A tryptophan lies along a helix of this nuclease from Moraxellaceae, with a histidine about a turn farther on and basic side chains close by. The binder set against this surface is a nanobody of 118 residues. All the structures here are computed, and every gain, loss or tie is likewise an estimate, never a measurement.

Target sequence: MALSEDDIQKQIIGWARHKKVNGKPLSELIHHSPNGGQRHIVTATRFKAMGTLAGFPDLFIFIAKGGFNGLFIELKKPKGRVSDIQKQRIDALNEQGYKAVVCYGFDESIKAITDYLELWP

Starting nanobody: QVQLVESGGGLVQAGGSLRLSCAASRSISSLLSMGWYRQAPGKQRELVADIYNSGLKDYADSVKGRFTIARDNAKNTAYLQMNSLKPEDTAVYYCNAMELKDLEEDLWGQGTQVTVSS

Predicted complex (target, then binder):
Amino acid sequence: MALSEDDIQKQIIGWARHKKVNGKPLSELIHHSPNGGQRHIVTATRFKAMGTLAGFPDLFIFIAKGGFNGLFIELKKPKGRVSDIQKQRIDALNEQGYKAVVCYGFDESIKAITDYLELWP
Amino acid sequence: QVQLVESGGGLVQAGGSLRLSCAASRSISSLLSMGWYRQAPGKQRELVADIYNSGLKDYADSVKGRFTIARDNAKNTAYLQMNSLKPEDTAVYYCNAMELKDLEEDLWGQGTQVTVSS
């Protein structure tokens, strides 16, 4: 059965519930940025006016490591495509002292998070 | 709901070995992970080892190099091989799993006692 991006994200959060950082579950240090709404044009317009950014990465691990101020993950299904606006957001985040990466699927995401957490404080 | 049944606990002298088993009532292909937590009296339950459906394994630092987790898909069973046991490993060991269909709550076995005497 092919997994949606939402399914893969839920698996990442499930995995994070079992990991500890400084005595607390890693899942408490990951924030999900909702994808932009597409159900109503008025809702999307309102969210934009309130500062919601199209193409913003799905997950933010707000732990500083290795000189980075946190890790952003743009999550994709295997064979998913990264849009131009998503690339622009990733580039901007990397320029501002975050680590921002694209991850395809559960295993790649877990490896990216684990490698990041092993960076020097 | 998947049921988890542990076995293999007992009393063993320091330096000895035990193998814990956890049988799942359904195909373990429906699980993201299987693993073990342990809880000694007066202490918090702590993760010992996890194995994920991808083959990813994770261990608590205190057991790395001594414990090995594995899955046998044909038997719907996970195994924890516990070598070089220490008195500090004394605890109730609980099988744990996450179902792919419900990743917000863990499944737990009833627990099996492991006692390591000096």

Residues are numbered sequentially along each chain, without an antibody numbering scheme. The tryptophan and histidine are the target's W15 and H18. The site also includes its helical residues K10, Q11, G14, R17, F106, D107 and I110, and K19 in a loop. Each variant is made from the running best, initially the starting nanobody, and is compared with it.

L32->F + M98->I in the binder is predicted to produce far looser binding. In the starting design, L32 in CDR1 rests against the target's Q11, while M98 in CDR3 lies over its G14 and H18. The variant has no reliable docked arrangement, so neither mutation can yet be blamed.

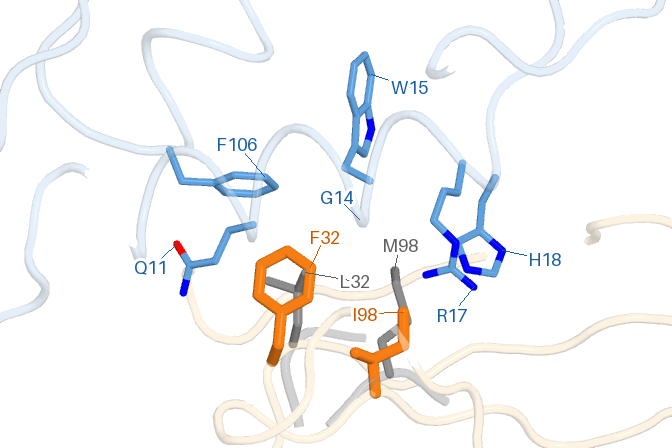
L32->F and M98->I beside the target's Q11, G14 and H18, with old side chains in gray, new ones in orange and target residues in blue. In every panel, a dashed line is a polar contact in that particular model; the discussion ignores those that don't recur across predictions.

The model says D50->V + Y52->F greatly weakens the interface. Both positions are in CDR2, where D50 hydrogen-bonds to the target's H18 and Y52 packs against its W15 and F106. The pair removes a carboxylate and a hydroxyl together, and with no credible complex to inspect, their costs cannot be separated.

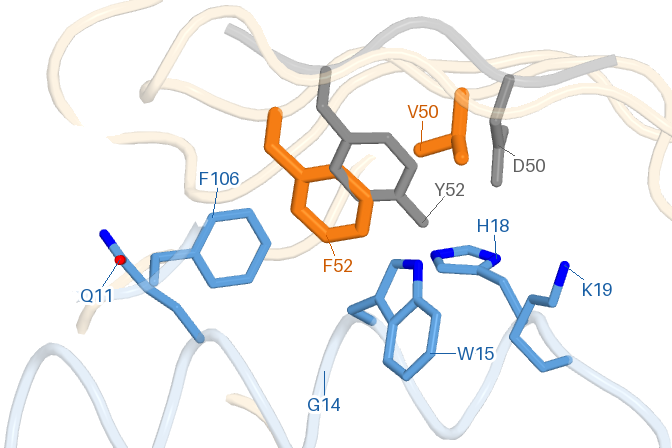
D50->V and Y52->F near the target's W15, H18, K19 and F106.

Swapping in Y52->T is expected to leave the nanobody a much weaker binder. Again it finds no convincing placement. Threonine keeps a hydroxyl but is probably too short to cover the target's W15 and F106 as the tyrosine ring does.

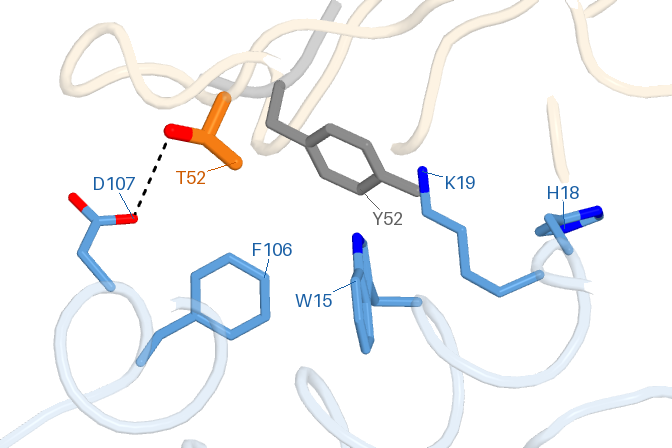
Y52->T with the target's W15 and F106 among the surrounding residues.

M98->I alone is expected to weaken the complex severely. No dependable binding geometry emerges, so this mutation suffices to account for the earlier failure alongside L32->F. Flexible methionine can lie close to the helix at the target's G14, which has no side chain, whereas isoleucine branches next to its backbone and may fit less easily.

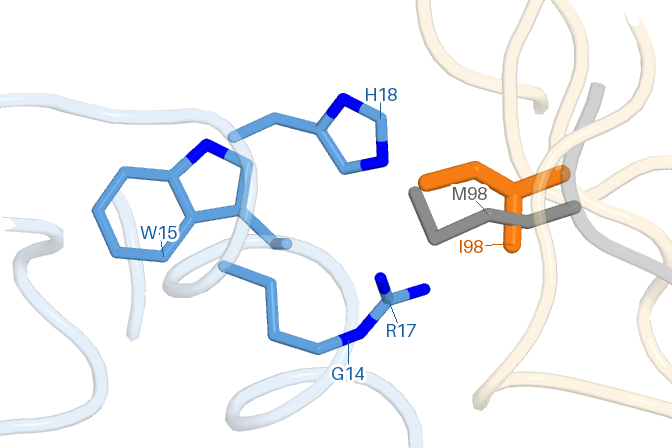
M98->I beside the target's G14, W15, R17 and H18.

The modeled complex suggests that S33->N + M98->K loosens binding drastically. S33 in CDR1 only grazes the target's H18 to begin with, and the variant cannot be placed with confidence. Lysine is as flexible as methionine but brings a positive charge near the target's R17, a plausible penalty, though the asparagine may contribute too.

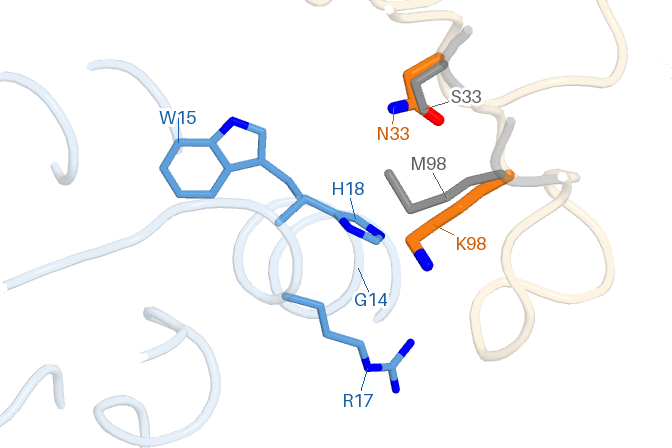
S33->N and M98->K near the target's G14, R17 and H18.

L32->F by itself produces tighter predicted binding. Leucine reaches only the target's Q11, while phenylalanine keeps that contact and extends to F106. The larger ring apparently joins the target's aromatic patch to enough effect to outweigh the packing lost between binder D58 and target K19, and between binder L100 and target Q11. This variant becomes the running best.

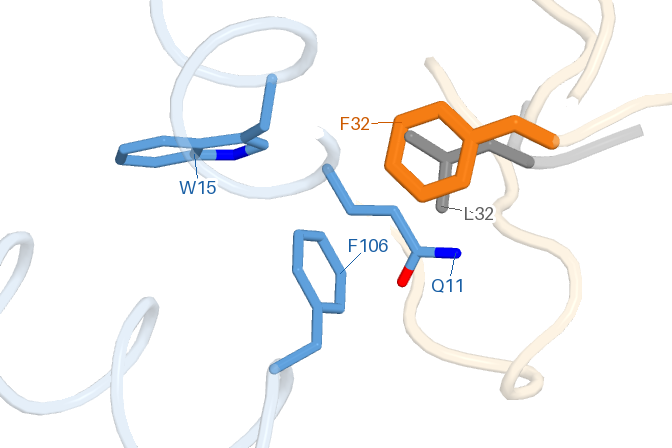
L32->F with the target's Q11, W15 and F106.

According to the model, Y52->L weakens the interface. Leucine still touches the target's F106 but lets go of W15, and the binder's S54 loses its hydrogen bond to target D107. The binder's F32 now meets W15, and its D50 trades a hydrogen bond with H18 for a salt bridge with K19, without making up the loss. As with threonine, the result suggests that position 52 needs the breadth of a ring.

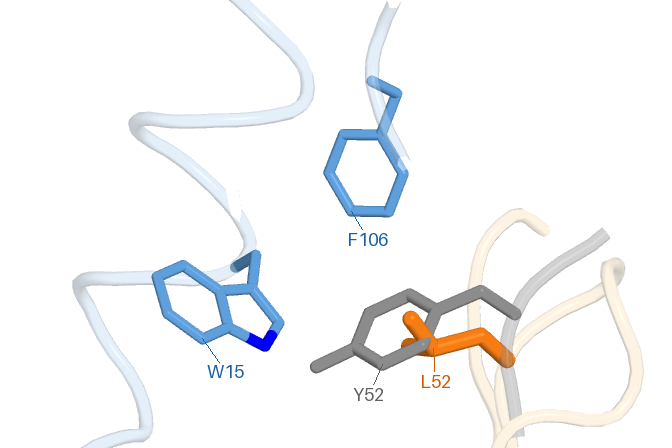
Y52->L beside the target's W15 and F106.

Swapping in D58->E + N96->Y should, by prediction, make a stronger binder. In CDR2, the longer glutamate keeps the salt bridge to the target's K19 and also reaches W15, with both packing and a hydrogen bond. In CDR3, tyrosine lies against the target's H18, which asparagine hardly meets. The binder's framework L47 gains packing on K19, and its D50 switches from H18 to a salt bridge with K19. Either mutation could be responsible, and both are carried forward.

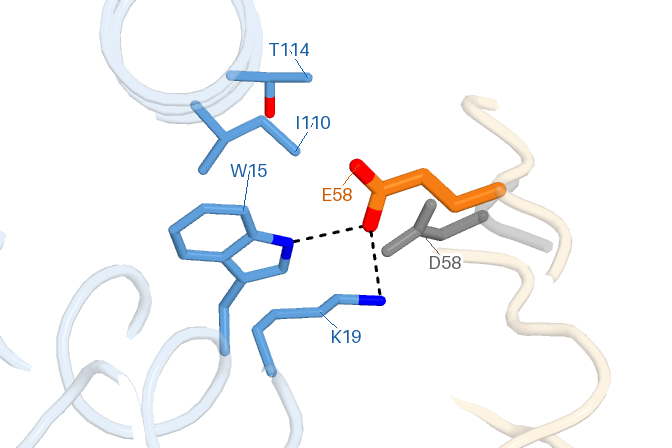
D58->E with the target's W15, K19, I110 and T114.

M98->Q + E104->Q is expected to strengthen the complex. Glutamine at 98 is about as long as methionine and still packs against the target's H18, but its amide also hydrogen-bonds to the backbone of G14. Farther along CDR3, E104 only skims the target's R17, whereas Q104 makes a backbone hydrogen bond with it. The two share the credit and join the running best.

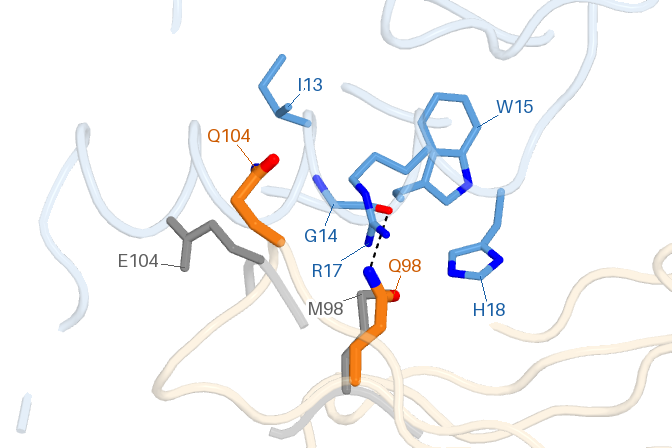
M98->Q and E104->Q near the target's G14, R17 and H18.

The modeled complex suggests that F32->N + Y96->I loosens binding sharply. F32 by now covers the target's Q11, W15 and F106, and asparagine retains only Q11, albeit with a hydrogen bond. I96 scarcely reaches H18. The target's K19 also loses its salt bridge to binder D50 and a hydrogen bond that Y52 makes in the running best. Removing both rings probably costs more than the new polar contact returns.

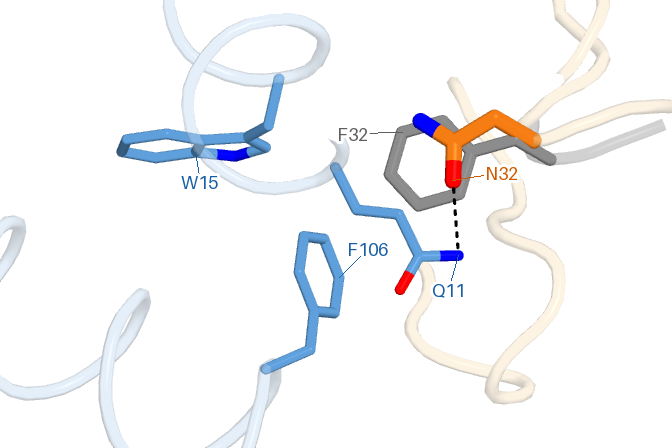
F32->N beside the target's Q11, W15 and F106.

D50->F + Y96->L produces looser binding in the prediction. F50 packs against the target's H18 but gives up the salt bridge to K19, and L96 largely loses touch with H18. The binder's L47 and Y52 release K19, and Q104 releases R17. New contacts from binder L100 and K101 to the target's L3, and from L100 to Q11, do not compensate. A ring at 50 seems a poor exchange for an acid there and a ring at 96.

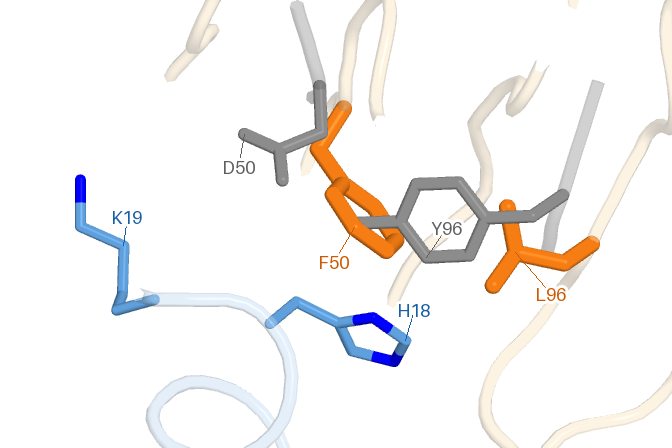
D50->F and Y96->L with the target's H18 and K19.

The model indicates that L56->Y + L103->F weakens the interface. At 56 in CDR2, tyrosine meets the target's I110 just as leucine does. In CDR3, L103 packs against the target's K10 and Q11 and makes a backbone hydrogen bond with R17, while F103 holds no lasting contact. The bulkier ring may not fit there, making it the likelier culprit, although neither mutation is tested alone.

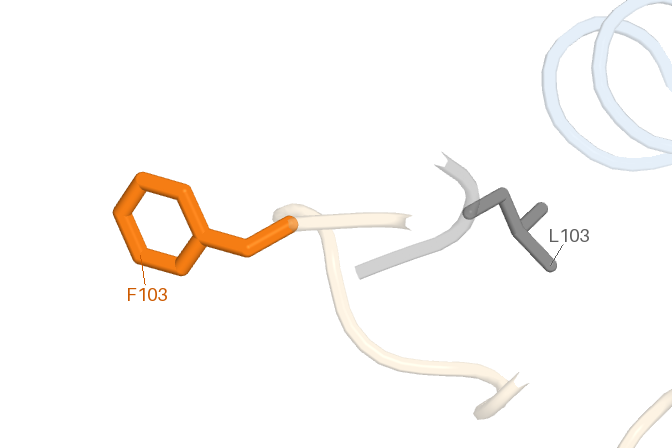
L103->F, with the old binder laid onto the new pose and no target residue close enough to draw.

Swapping in E58->D + Q104->D is predicted to leave about as good a binder, and the running best stands. D58 keeps the salt bridge to the target's K19 but no longer reaches W15, and D104 only brushes R17. The binder's L56 gains packing on target F106. The lost contacts appear dispensable, which suggests that Y96 and Q98 supply much of the gain from their respective pairs.

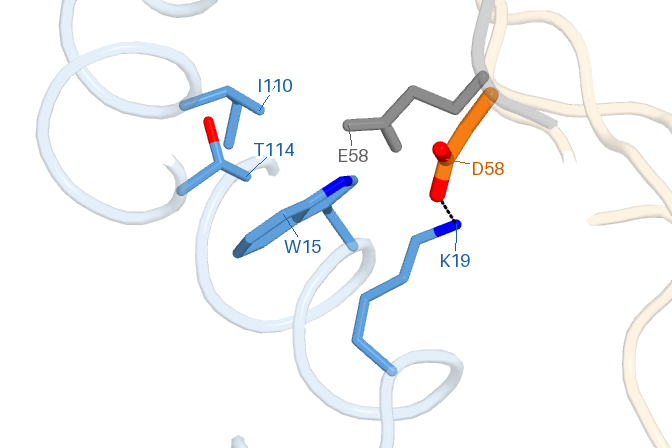
E58->D with the target's W15, K19, I110 and T114.

Y96->N + Q104->D is expected to weaken the complex. N96 falls almost out of contact with the target's H18, and D104 again only brushes R17. The binder's D50 returns to H18, and K19 loses its contacts with binder L47, D50 and Y52. Since D104 is tolerated in the preceding variant, the missing tyrosine is the more probable cause. Its ring may help hold the neighboring contacts in register.

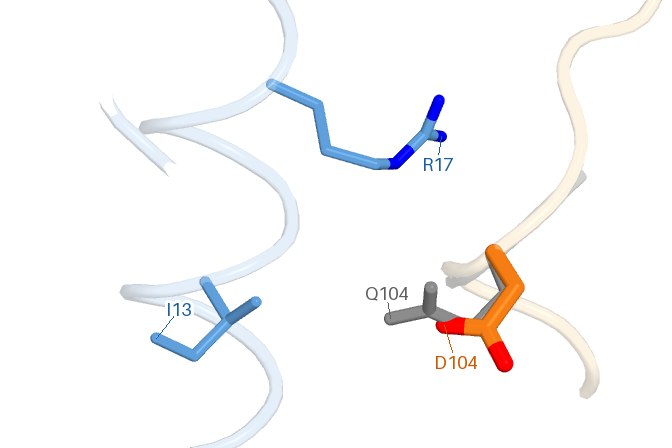
Q104->D near the target's I13 and R17.

Modeling suggests that D50->R + Q98->W loosens binding greatly. No trustworthy complex forms, so the explanation rests on chemistry alone. Arginine reverses the charge facing the target's K19, and tryptophan puts a large rigid ring where glutamine fits against G14 and H18. Either could be enough.

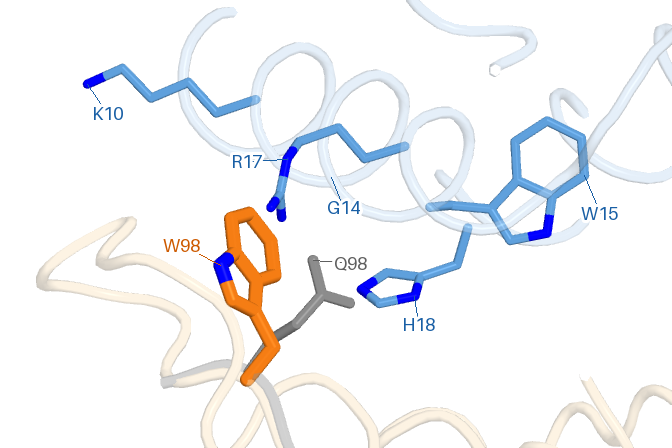
Q98->W, with the variant laid onto the earlier design's pose, near the target's G14, R17 and H18.

Q98->I + Q104->E produces looser computed binding. Isoleucine touches the target's G14 but cannot hydrogen-bond to its backbone through the side chain, and the packing on H18 is lost. E104 makes only glancing contact with the target's K10 and R17. The earlier cost of isoleucine at 98, and the tolerance of an acid at 104, point toward position 98.

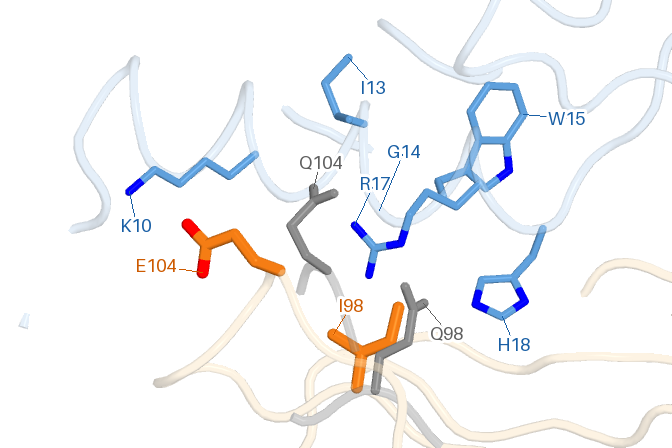
Q98->I and Q104->E near the target's K10, G14, R17 and H18.

The model says Y96->N + Q98->I weakens the interface by a wide margin. N96 hardly meets the target's H18, and I98 packs there without the hydrogen bond to G14. The binder's L47 and Y52 let go of K19, and its Q104 lets go of R17. Altering both neighbors of H18 seems to unsettle the contacts on either side.

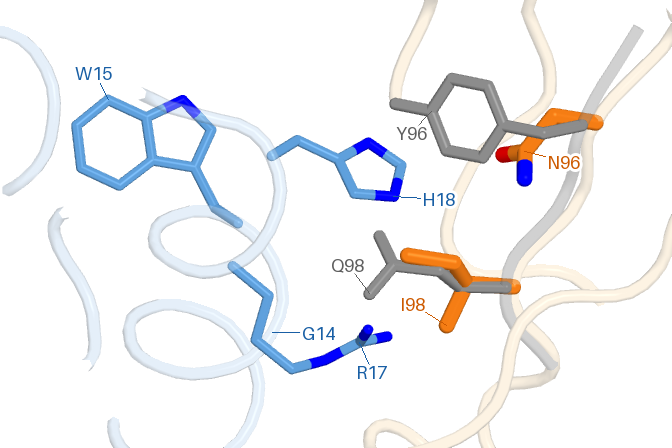
Y96->N and Q98->I beside the target's G14, W15, R17 and H18.

The best design overall carries L32->F + D58->E + N96->Y + M98->Q + E104->Q. It is predicted to bind far better than the starting nanobody, and its interface is modeled with confidence.

Final nanobody: QVQLVESGGGLVQAGGSLRLSCAASRSISSLFSMGWYRQAPGKQRELVADIYNSGLKEYADSVKGRFTIARDNAKNTAYLQMNSLKPEDTAVYYCYAQELKDLQEDLWGQGTQVTVSS

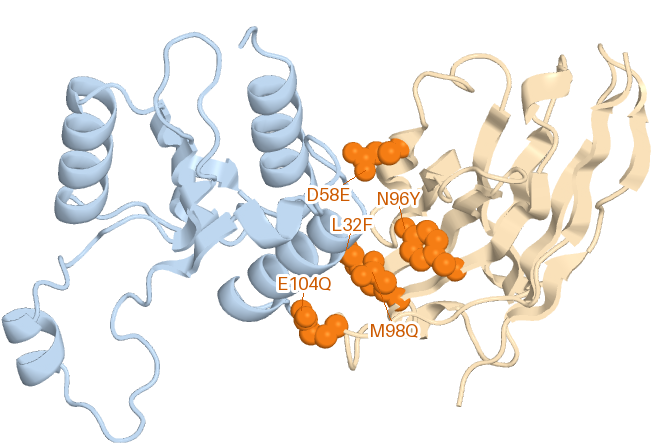
The whole final complex, with the target in pale blue, the binder in pale orange and the side chains that differ from the start as orange spheres.

The predictions favor a binder that brings aromatic rings to the target's rings: F32 and Y52 against W15 and F106, and Y96 against H18. At binder position 98 they favor a slender, flexible, uncharged side chain, preferably glutamine, which can bond to the backbone of the target's G14. Acids at 50 and 58 suit the target's K19, with either aspartate or glutamate serving at 58. Leucine at 103 fits against K10 and Q11, while 104 appears more forgiving. The binder's Y37 and D106 at H18, D106 at R17, and S54 at D107 complete the polar contacts, though these positions are never varied.

The clearest things to avoid are a smaller, nonaromatic residue at 52 and isoleucine at 98. On the evidence of paired mutations, the predictions also disfavor losing the rings at 32 or 96, removing or reversing the charge at 50, placing lysine or tryptophan at 98, and enlarging 103 to phenylalanine.